The site on this target, a HicA-family addiction module toxin from Micrococcaceae, poses a mixed chemical problem. Its helix and strands present long, positively charged side chains among small hydrophobic patches and exposed backbone. A binder has to cover the nonpolar surface while giving the polar groups partners to replace the water they lose.

Target sequence: MKTTKTKEVTKFLTAQGWSVIRSQGPHDVWAPPDGSKVFALPRHKETSPGIIRQLSKIFPQIPRSWK

Starting design, a 94-residue helical minibinder: ESEEEEEETLLEELEELLDKIADLLGELLKSGNVNESPINTYLELQARYEKFAAKAEQGEESDETVEDLKELIKQFKAFAADMEKEIEKRKKKK

Backbone model:
């Protein structure tokens, strides 16, 4: 997994129907419409590979450029 | 060699626990108003995992030991167990 621009990650999550349900310090907490889980995303310019790996478990079809 | 394999296994276990915690926290939030404490705990655990995962991904030497990873796994498991208990309590309420 590669360091990815956070703007791409937020665009992807929004396209999946996810939204920010809470803002907590330097993180936004994202959730799907049914609230079945949460996901913390740092507001940094870039998203770390560890977070991208976690996203890949939730969404098997993340962009190939993130892998 | 065997320490490196153990570190990878522990990191995978942390990933699975973190995903479980994310599911549990979603379920907890659906059950009603939740104070900020479990959300703050989840954020802290994710930040700790992120440090280990980033170093492993880049091939950098970890400044933490296998013992530190085992302790972190204990903390993740304890938090998940507390959340499961709280969710069960809320299911017994109307």
């Amino acid at each position: 997994m590669k360091t990815t621009k956070t703007k791409e990650v937020t665009k992807f999550l929004t396209a999946q129907g996810w939204s920010v349900i809470r803002s907590q310090g330097p993180h936004d907490v994202w959730a799907p419409p049914d609230g079945s889980k949460v996901f913390a995303l740092p507001r940094h310019k870039e998203t770390s590979p560890g977070i991208i790996r976690q996203l890949s478990k939730i969404f098997p079809q993340i962009p190939r450029s993130w892998k | 060699e065997s320490e490196e394999e153990e570190e990878e296994t522990l990191l995978e276990e942390l990933e699975e626990l973190l995903d479980k915690i994310a599911d549990l926290l979603g379920e907890l939030l659906k059950s009603g108003n939740v104070n900020e404490s479990p959300i703050n705990t989840y954020l802290e655990l994710q930040a700790r995992y992120e440090k280990f995962a980033a170093k492993a991904e880049q091939g950098e030497e970890s400044d933490e030991t296998v013992e530190d990873l085992k302790e972190l796994i204990k903390q993740f498991k304890a938090f998940a167990a507390d959340m499961e208990k709280e969710i069960e309590k809320r299911k017994k309420k109307k």

Structures and binding outcomes alike come from computational prediction, not measurement. Each step alters the baseline, meaning the best design so far, and is compared with it.

## Step 1: L29M

L29, in the binder's first helix, only grazes target I21, R22 and V38. The L29M variant has a predicted affinity similar to the baseline's. Methionine settles against target I21, while binder Y42 loses target F39 and binder E50 loses its hydrogen bond to target S48. One flexible hydrophobic side chain seems to serve as well as another here, and L29 stays.

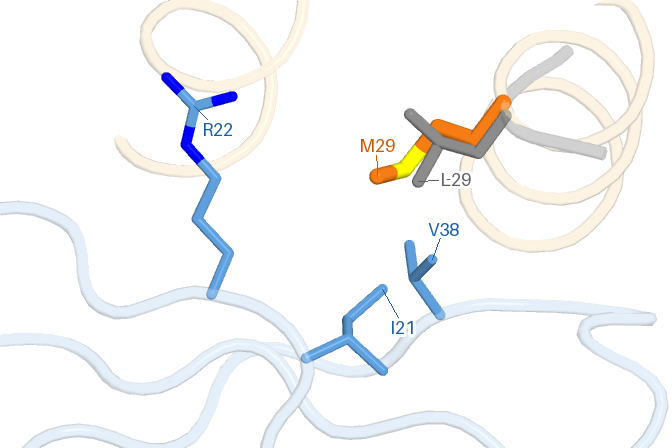
L29M near target I21, R22 and V38, with the old side chain gray, the new one orange and target residues blue. The close-ups each come from a single predicted structure, whose polar contacts are dashed; only those that persist from model to model count as bonds in the text.

## Step 2: N40Q

N40, in the binder's second helix, hydrogen-bonds to target Q24. After N40Q, the binder is predicted to hold the target about as tightly as the baseline does. The longer amide gives up that bond and merely brushes Q24, suggesting that the bond is worth little. The substitution is not kept.

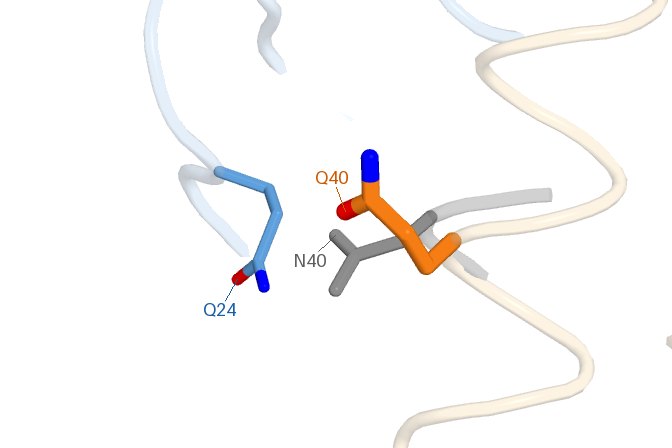
N40Q beside target Q24.

## Step 3: D23T

Binder D23, in the first helix, lies against target K37 and forms a salt bridge with it. Versus the baseline, D23T is predicted to bind better. Threonine makes only glancing contact with target S36 and K37, and binder A22 now rests against target V38. The contacts do not clearly explain the gain, though binder D19 already pairs with K37 and a neighboring carboxylate may be redundant. D23T enters the baseline.

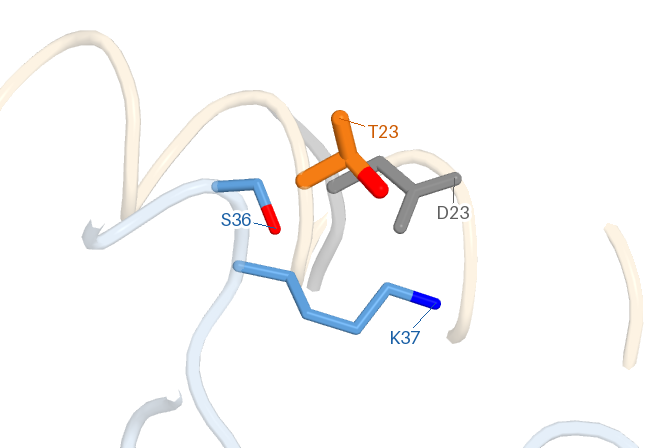
D23T beside target S36 and K37.

## Step 4: Q46E

Binder Q46, in the second helix, touches target A40 and I51 and hydrogen-bonds to the A40 backbone. Predicted affinity for Q46E is similar to the baseline's. Glutamate, which lacks the amide's hydrogen-bond donor, loses the backbone bond and only skims target I51 and Q54. Its charge may compensate on this basic target. Q46 stays.

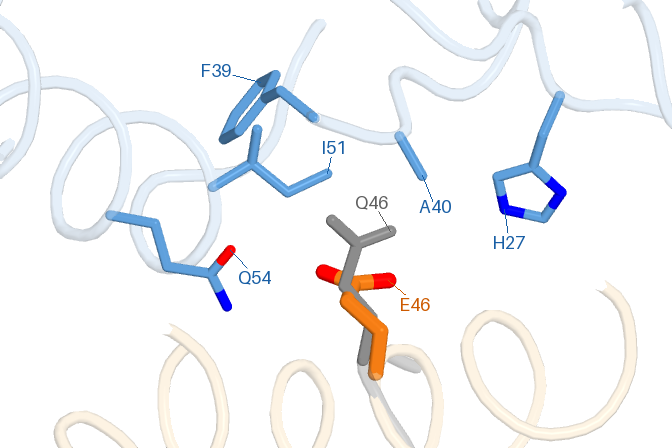
Q46E among target H27, F39, A40, I51 and Q54.

## Step 5: Y49W

Binder Y49, in the second helix, lies across G50 and Q54 of the target helix. After Y49W, the binder is expected to hold on more loosely than the baseline does. Tryptophan keeps Q54 but loses G50. Glycine lets a ring come close to a helix, and the larger indole may fit that space poorly, though the lost contact alone need not explain the drop. Y49 stays.

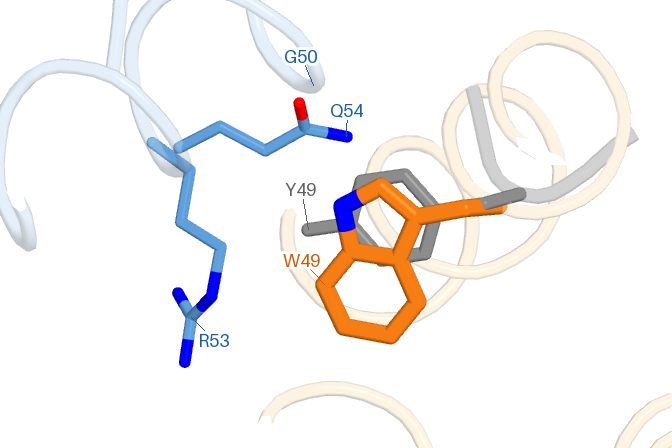
Y49W near target G50, R53 and Q54.

## Step 6: D19E

Binder D19, in the first helix, forms a salt bridge with target K37. D19E is predicted to bind as well as the baseline. The bridge survives, binder Q46 gains a hydrogen bond to target Q54, and binder Y49 slips off target G50. A flexible lysine can probably meet either length of acid. The baseline is unchanged.

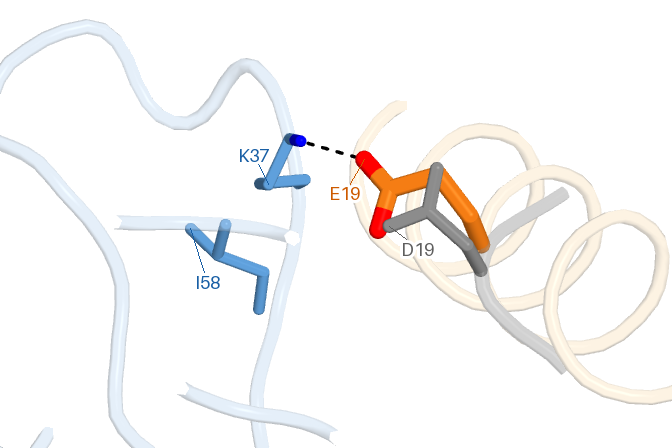
D19E with target K37 and I58.

## Step 7: L25K and E57S

Binder L25, in the first helix, rests against target V38. Binder E57, in the second, touches target M1 and P49, hydrogen-bonds to the M1 backbone and pairs with target R53. With L25K and E57S together, predicted affinity is far lower than the baseline's. The complex has no reliable modelled arrangement, so new contacts cannot be read. A hydrophobic side chain and an acid disappear at once, and this step cannot separate their effects. Neither substitution is kept.

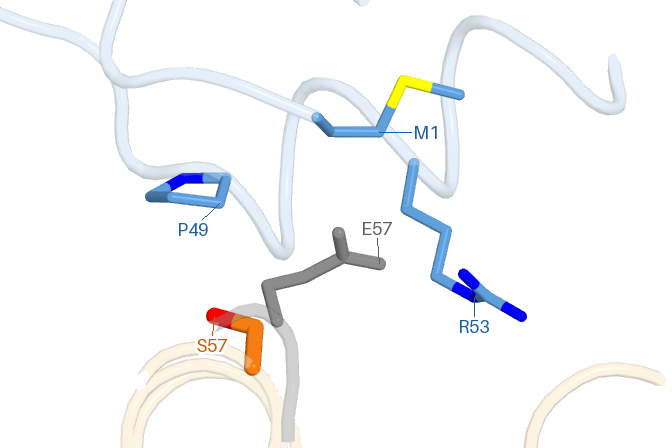
E57S near target M1, P49 and R53, with the variant laid onto the earlier design's pose.

## Step 8: E50K

Binder E50, in the second helix, contacts target S48 and I51 and hydrogen-bonds to S48. After E50K, the modelled hold on the target is looser than the baseline's. Lysine still touches both residues but makes no hydrogen bond. That bond also vanished in step 1 without penalty, so the likelier cause is the positive charge, placed near the start of a target helix where an acid is usually more welcome. E50 stays.

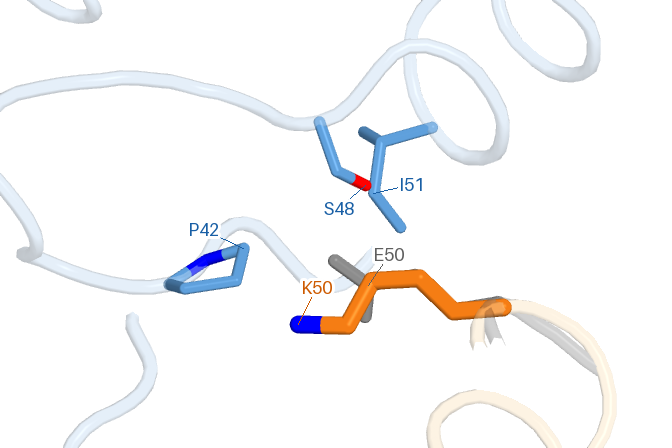
E50K near target P42, S48 and I51.

## Step 9: K30N and Q46Y

Binder K30 touches target loop residue G35 and hydrogen-bonds to the backbone of target D34, while binder Q46 meets target A40 and I51. K30N with Q46Y is predicted to bind as well as the baseline. Asparagine bonds to the backbones of both loop residues. Tyrosine retains the glutamine's contacts, including the A40 backbone bond, and reaches target H27. Elsewhere, binder I39 loses target Q24 and binder E50 trades target S48 for H27. Gains and losses may cancel, and the pair is set aside.

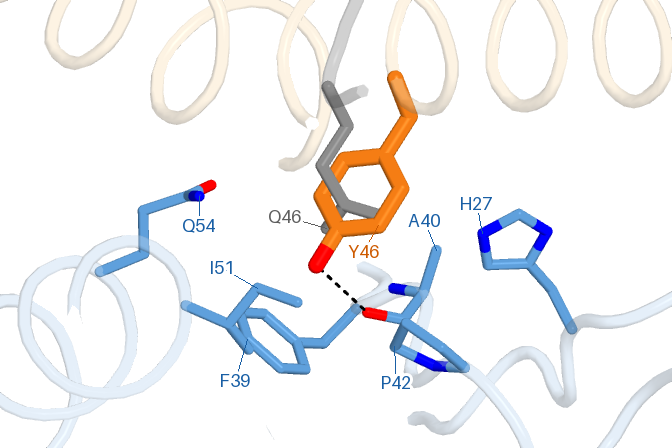
Q46Y among target H27, F39, A40, P42, I51 and Q54.

## Step 10: E57D

Binder E57 reaches target M1, P49 and R53. The E57D variant has a predicted affinity similar to the baseline's. The shorter aspartate makes no lasting contact with the target, so the glutamate's salt bridge and backbone bond appear dispensable, at least while the negative charge remains. E57 stays.

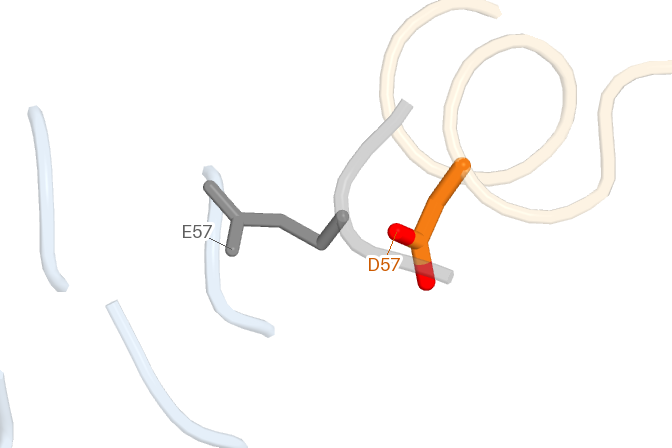
E57D, with the old binder laid onto the new pose and no target residue close enough to be drawn.

## Step 11: L25K

L25K now comes alone, replacing the binder leucine that covers target V38. The binder is predicted to hold on far more loosely than the baseline does. Again no dependable pose emerges, so this substitution is enough to account for the result of step 7. Lysine presumably forces a charge against a hydrophobic strand residue, close to the like charge of target K37. L25 stays.

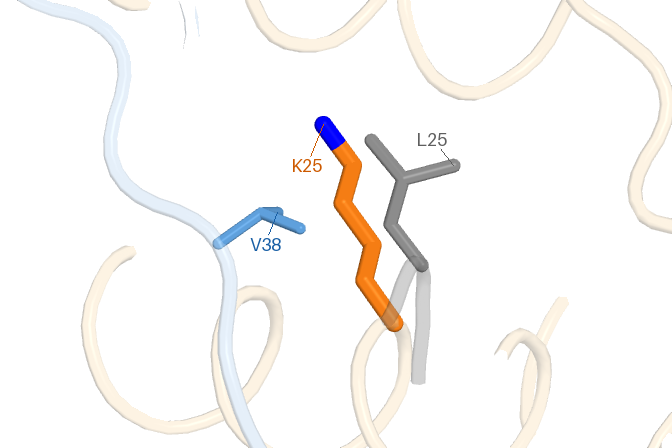
L25K beside target V38.

## Step 12: L43T and Q58K

In the binder's second helix, L43 contacts target Q24 and H27, while Q58 has no consistent target partner. L43T with Q58K is expected to bind as well as the baseline. Threonine touches target H27 and A40, and the lysine stays out of contact. Binder E36 gains a salt bridge to target R22 as binder E57 loses its bridge to target R53. A large hydrophobic side chain seems unnecessary at binder position 43, but the pair is not kept.

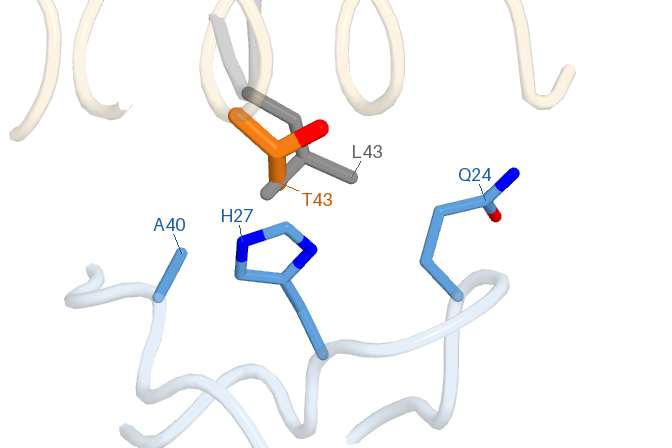
L43T near target Q24, H27 and A40.

## Step 13: N40K and L43T

Binder N40 hydrogen-bonds to target Q24, and binder L43, a helical turn away, touches target Q24 and H27. For N40K with L43T, predicted affinity is higher than the baseline's. Lysine lies along Q24 without the hydrogen bond, and threonine contacts target Q24, H27 and A40. Binder E36 again pairs with target R22, and binder Y42 regains target F39.

The smaller threonine may let the helix settle while lysine's long chain covers Q24. The contrast with step 12 hints at a role for N40K, but neither substitution is tested alone. Both enter the baseline.

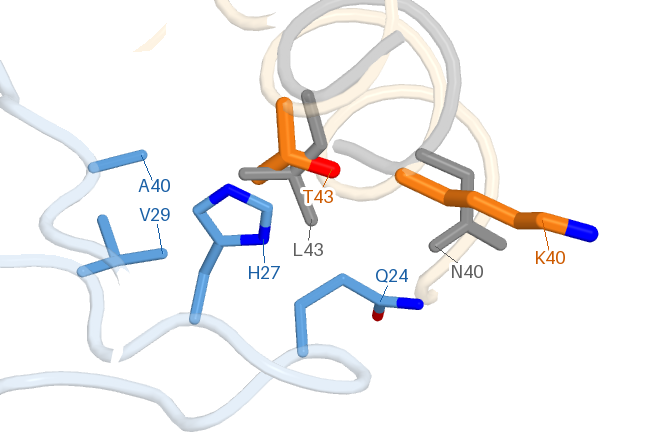
N40K and L43T near target Q24, H27, V29 and A40.

## Step 14: A22E

Binder A22, in the first helix, touches target V38 and shares a backbone-to-backbone hydrogen bond with it. After A22E, the binder is predicted to grip more tightly than the baseline does. Glutamate preserves both interactions and adds a salt bridge to target K37 and a hydrogen bond to target Q54. Its reach probably lets it link the target's loop and helix, outweighing the contacts that binder Y42 and T43 shed. A22E is carried forward.

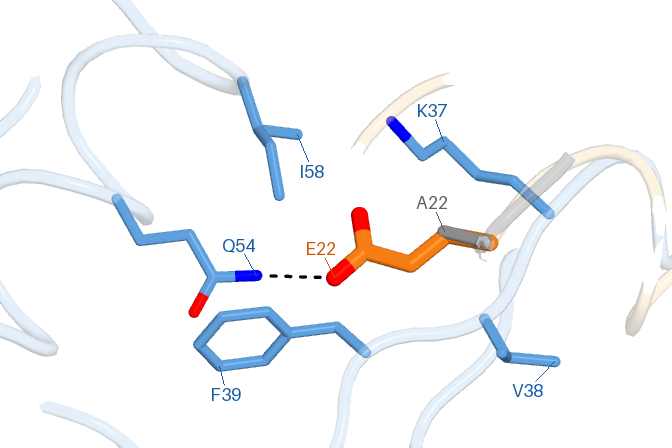
A22E among target K37, V38, F39, Q54 and I58.

## Step 15: L29Y and K30R

Binder L29 lightly touches target I21, R22 and V38, and binder K30 meets the target loop at D34 and G35. L29Y with K30R is predicted to bind as well as the baseline. Tyrosine makes fuller contact with the leucine's neighbors, and arginine shifts the backbone hydrogen bond from D34 to G35. However, binder K40 loses target Q24 and binder Y42 loses target V38. The added bulk seems only to redistribute contact, and neither substitution is kept.

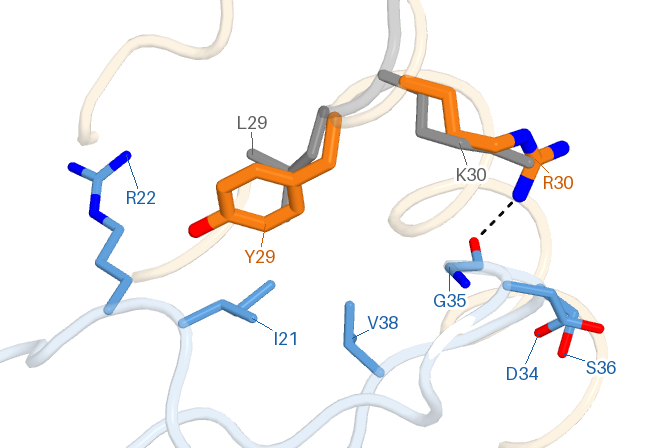
L29Y and K30R near target I21, R22, D34, G35, S36 and V38.

## Step 16: L11N

Binder L11, early in the first helix, lies against target R53. The L11N variant has a far lower predicted affinity than the baseline. Asparagine makes no persistent target contact. Binder E8 also loses its salt bridge to R53, and binder E15 no longer lies against target K57. Leucine probably supports the arginine's aliphatic stem and positions it for pairing, while asparagine may also weaken the binder's helix. L11 stays.

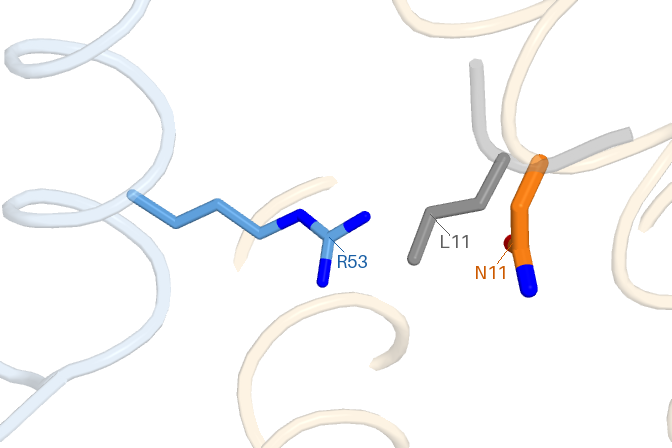
L11N beside target R53.

## Step 17: E16N and Y42F

Binder E16, in the first helix, has no regular target contact. Binder Y42, in the second, covers target V38 and A40 and hydrogen-bonds to the A40 backbone. After E16N and Y42F, the modelled hold is looser than the baseline's. Asparagine remains out of contact, and phenylalanine touches target V38, F39 and A40 but cannot make the hydrogen bond. The missing hydroxyl is a plausible cause, though E16N also removes a negative charge and favors helix less, so the effects cannot be separated. Neither is kept.

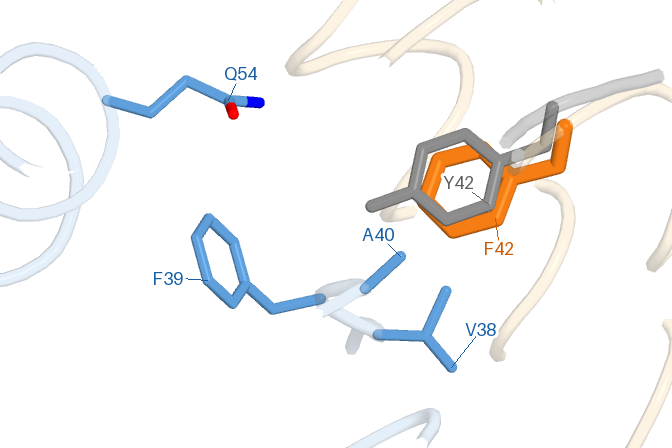
Y42F near target V38, F39, A40 and Q54.

## What this target wants

The best design is the baseline from step 14, carrying A22E, D23T, N40K and L43T. It is predicted to bind far better than the starting design, with a confidently modelled interface.

Final sequence: ESEEEEEETLLEELEELLDKIETLLGELLKSGNVNESPIKTYTELQARYEKFAAKAEQGEESDETVEDLKELIKQFKAFAADMEKEIEKRKKKK

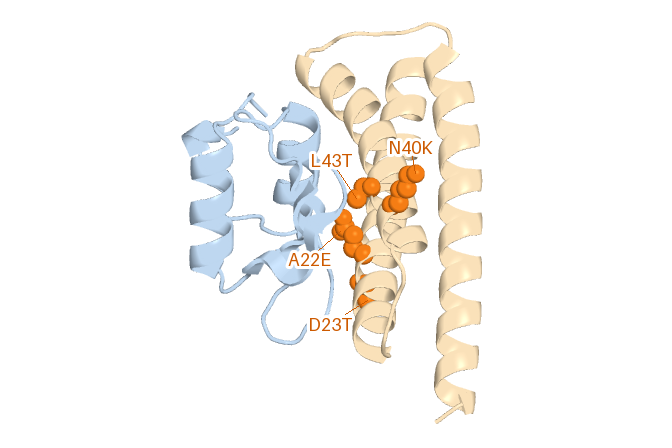
The whole final complex, with the target pale blue, the binder pale orange and side chains that differ from the start as orange spheres.

The predictions favor hydrophobic anchors flanked by well-placed acids. On the binder's first helix, L11 against target R53 and L25 against target V38 are the clearest requirements, since a polar or charged replacement brings a large predicted loss. Binder E8 and E15 pair with the basic target helix at R53 and K57, while binder D19 and E22 pair with target K37. Placement seems to matter more than total charge: glutamate improves on alanine at binder position 22, yet threonine improves on aspartate at 23.

On the second helix, the predictions favor tyrosine over tryptophan at binder position 49 and glutamate over lysine at 50. Less certainly, they favor keeping binder Y42 with its hydrogen bond to the target A40 backbone. Binder K40 and T43 are favored as a pair, facing target Q24 and H27. Binder positions 29, 30 and 46 tolerate varied side chains, and 19 and 57 accept either acid.

The changes to avoid, by these predictions, are polar groups at the leucine anchors, positive charge beside target S48 and a bulkier ring over target G50. Extra contacts alone are not enough, because gains at one position often come with losses at another.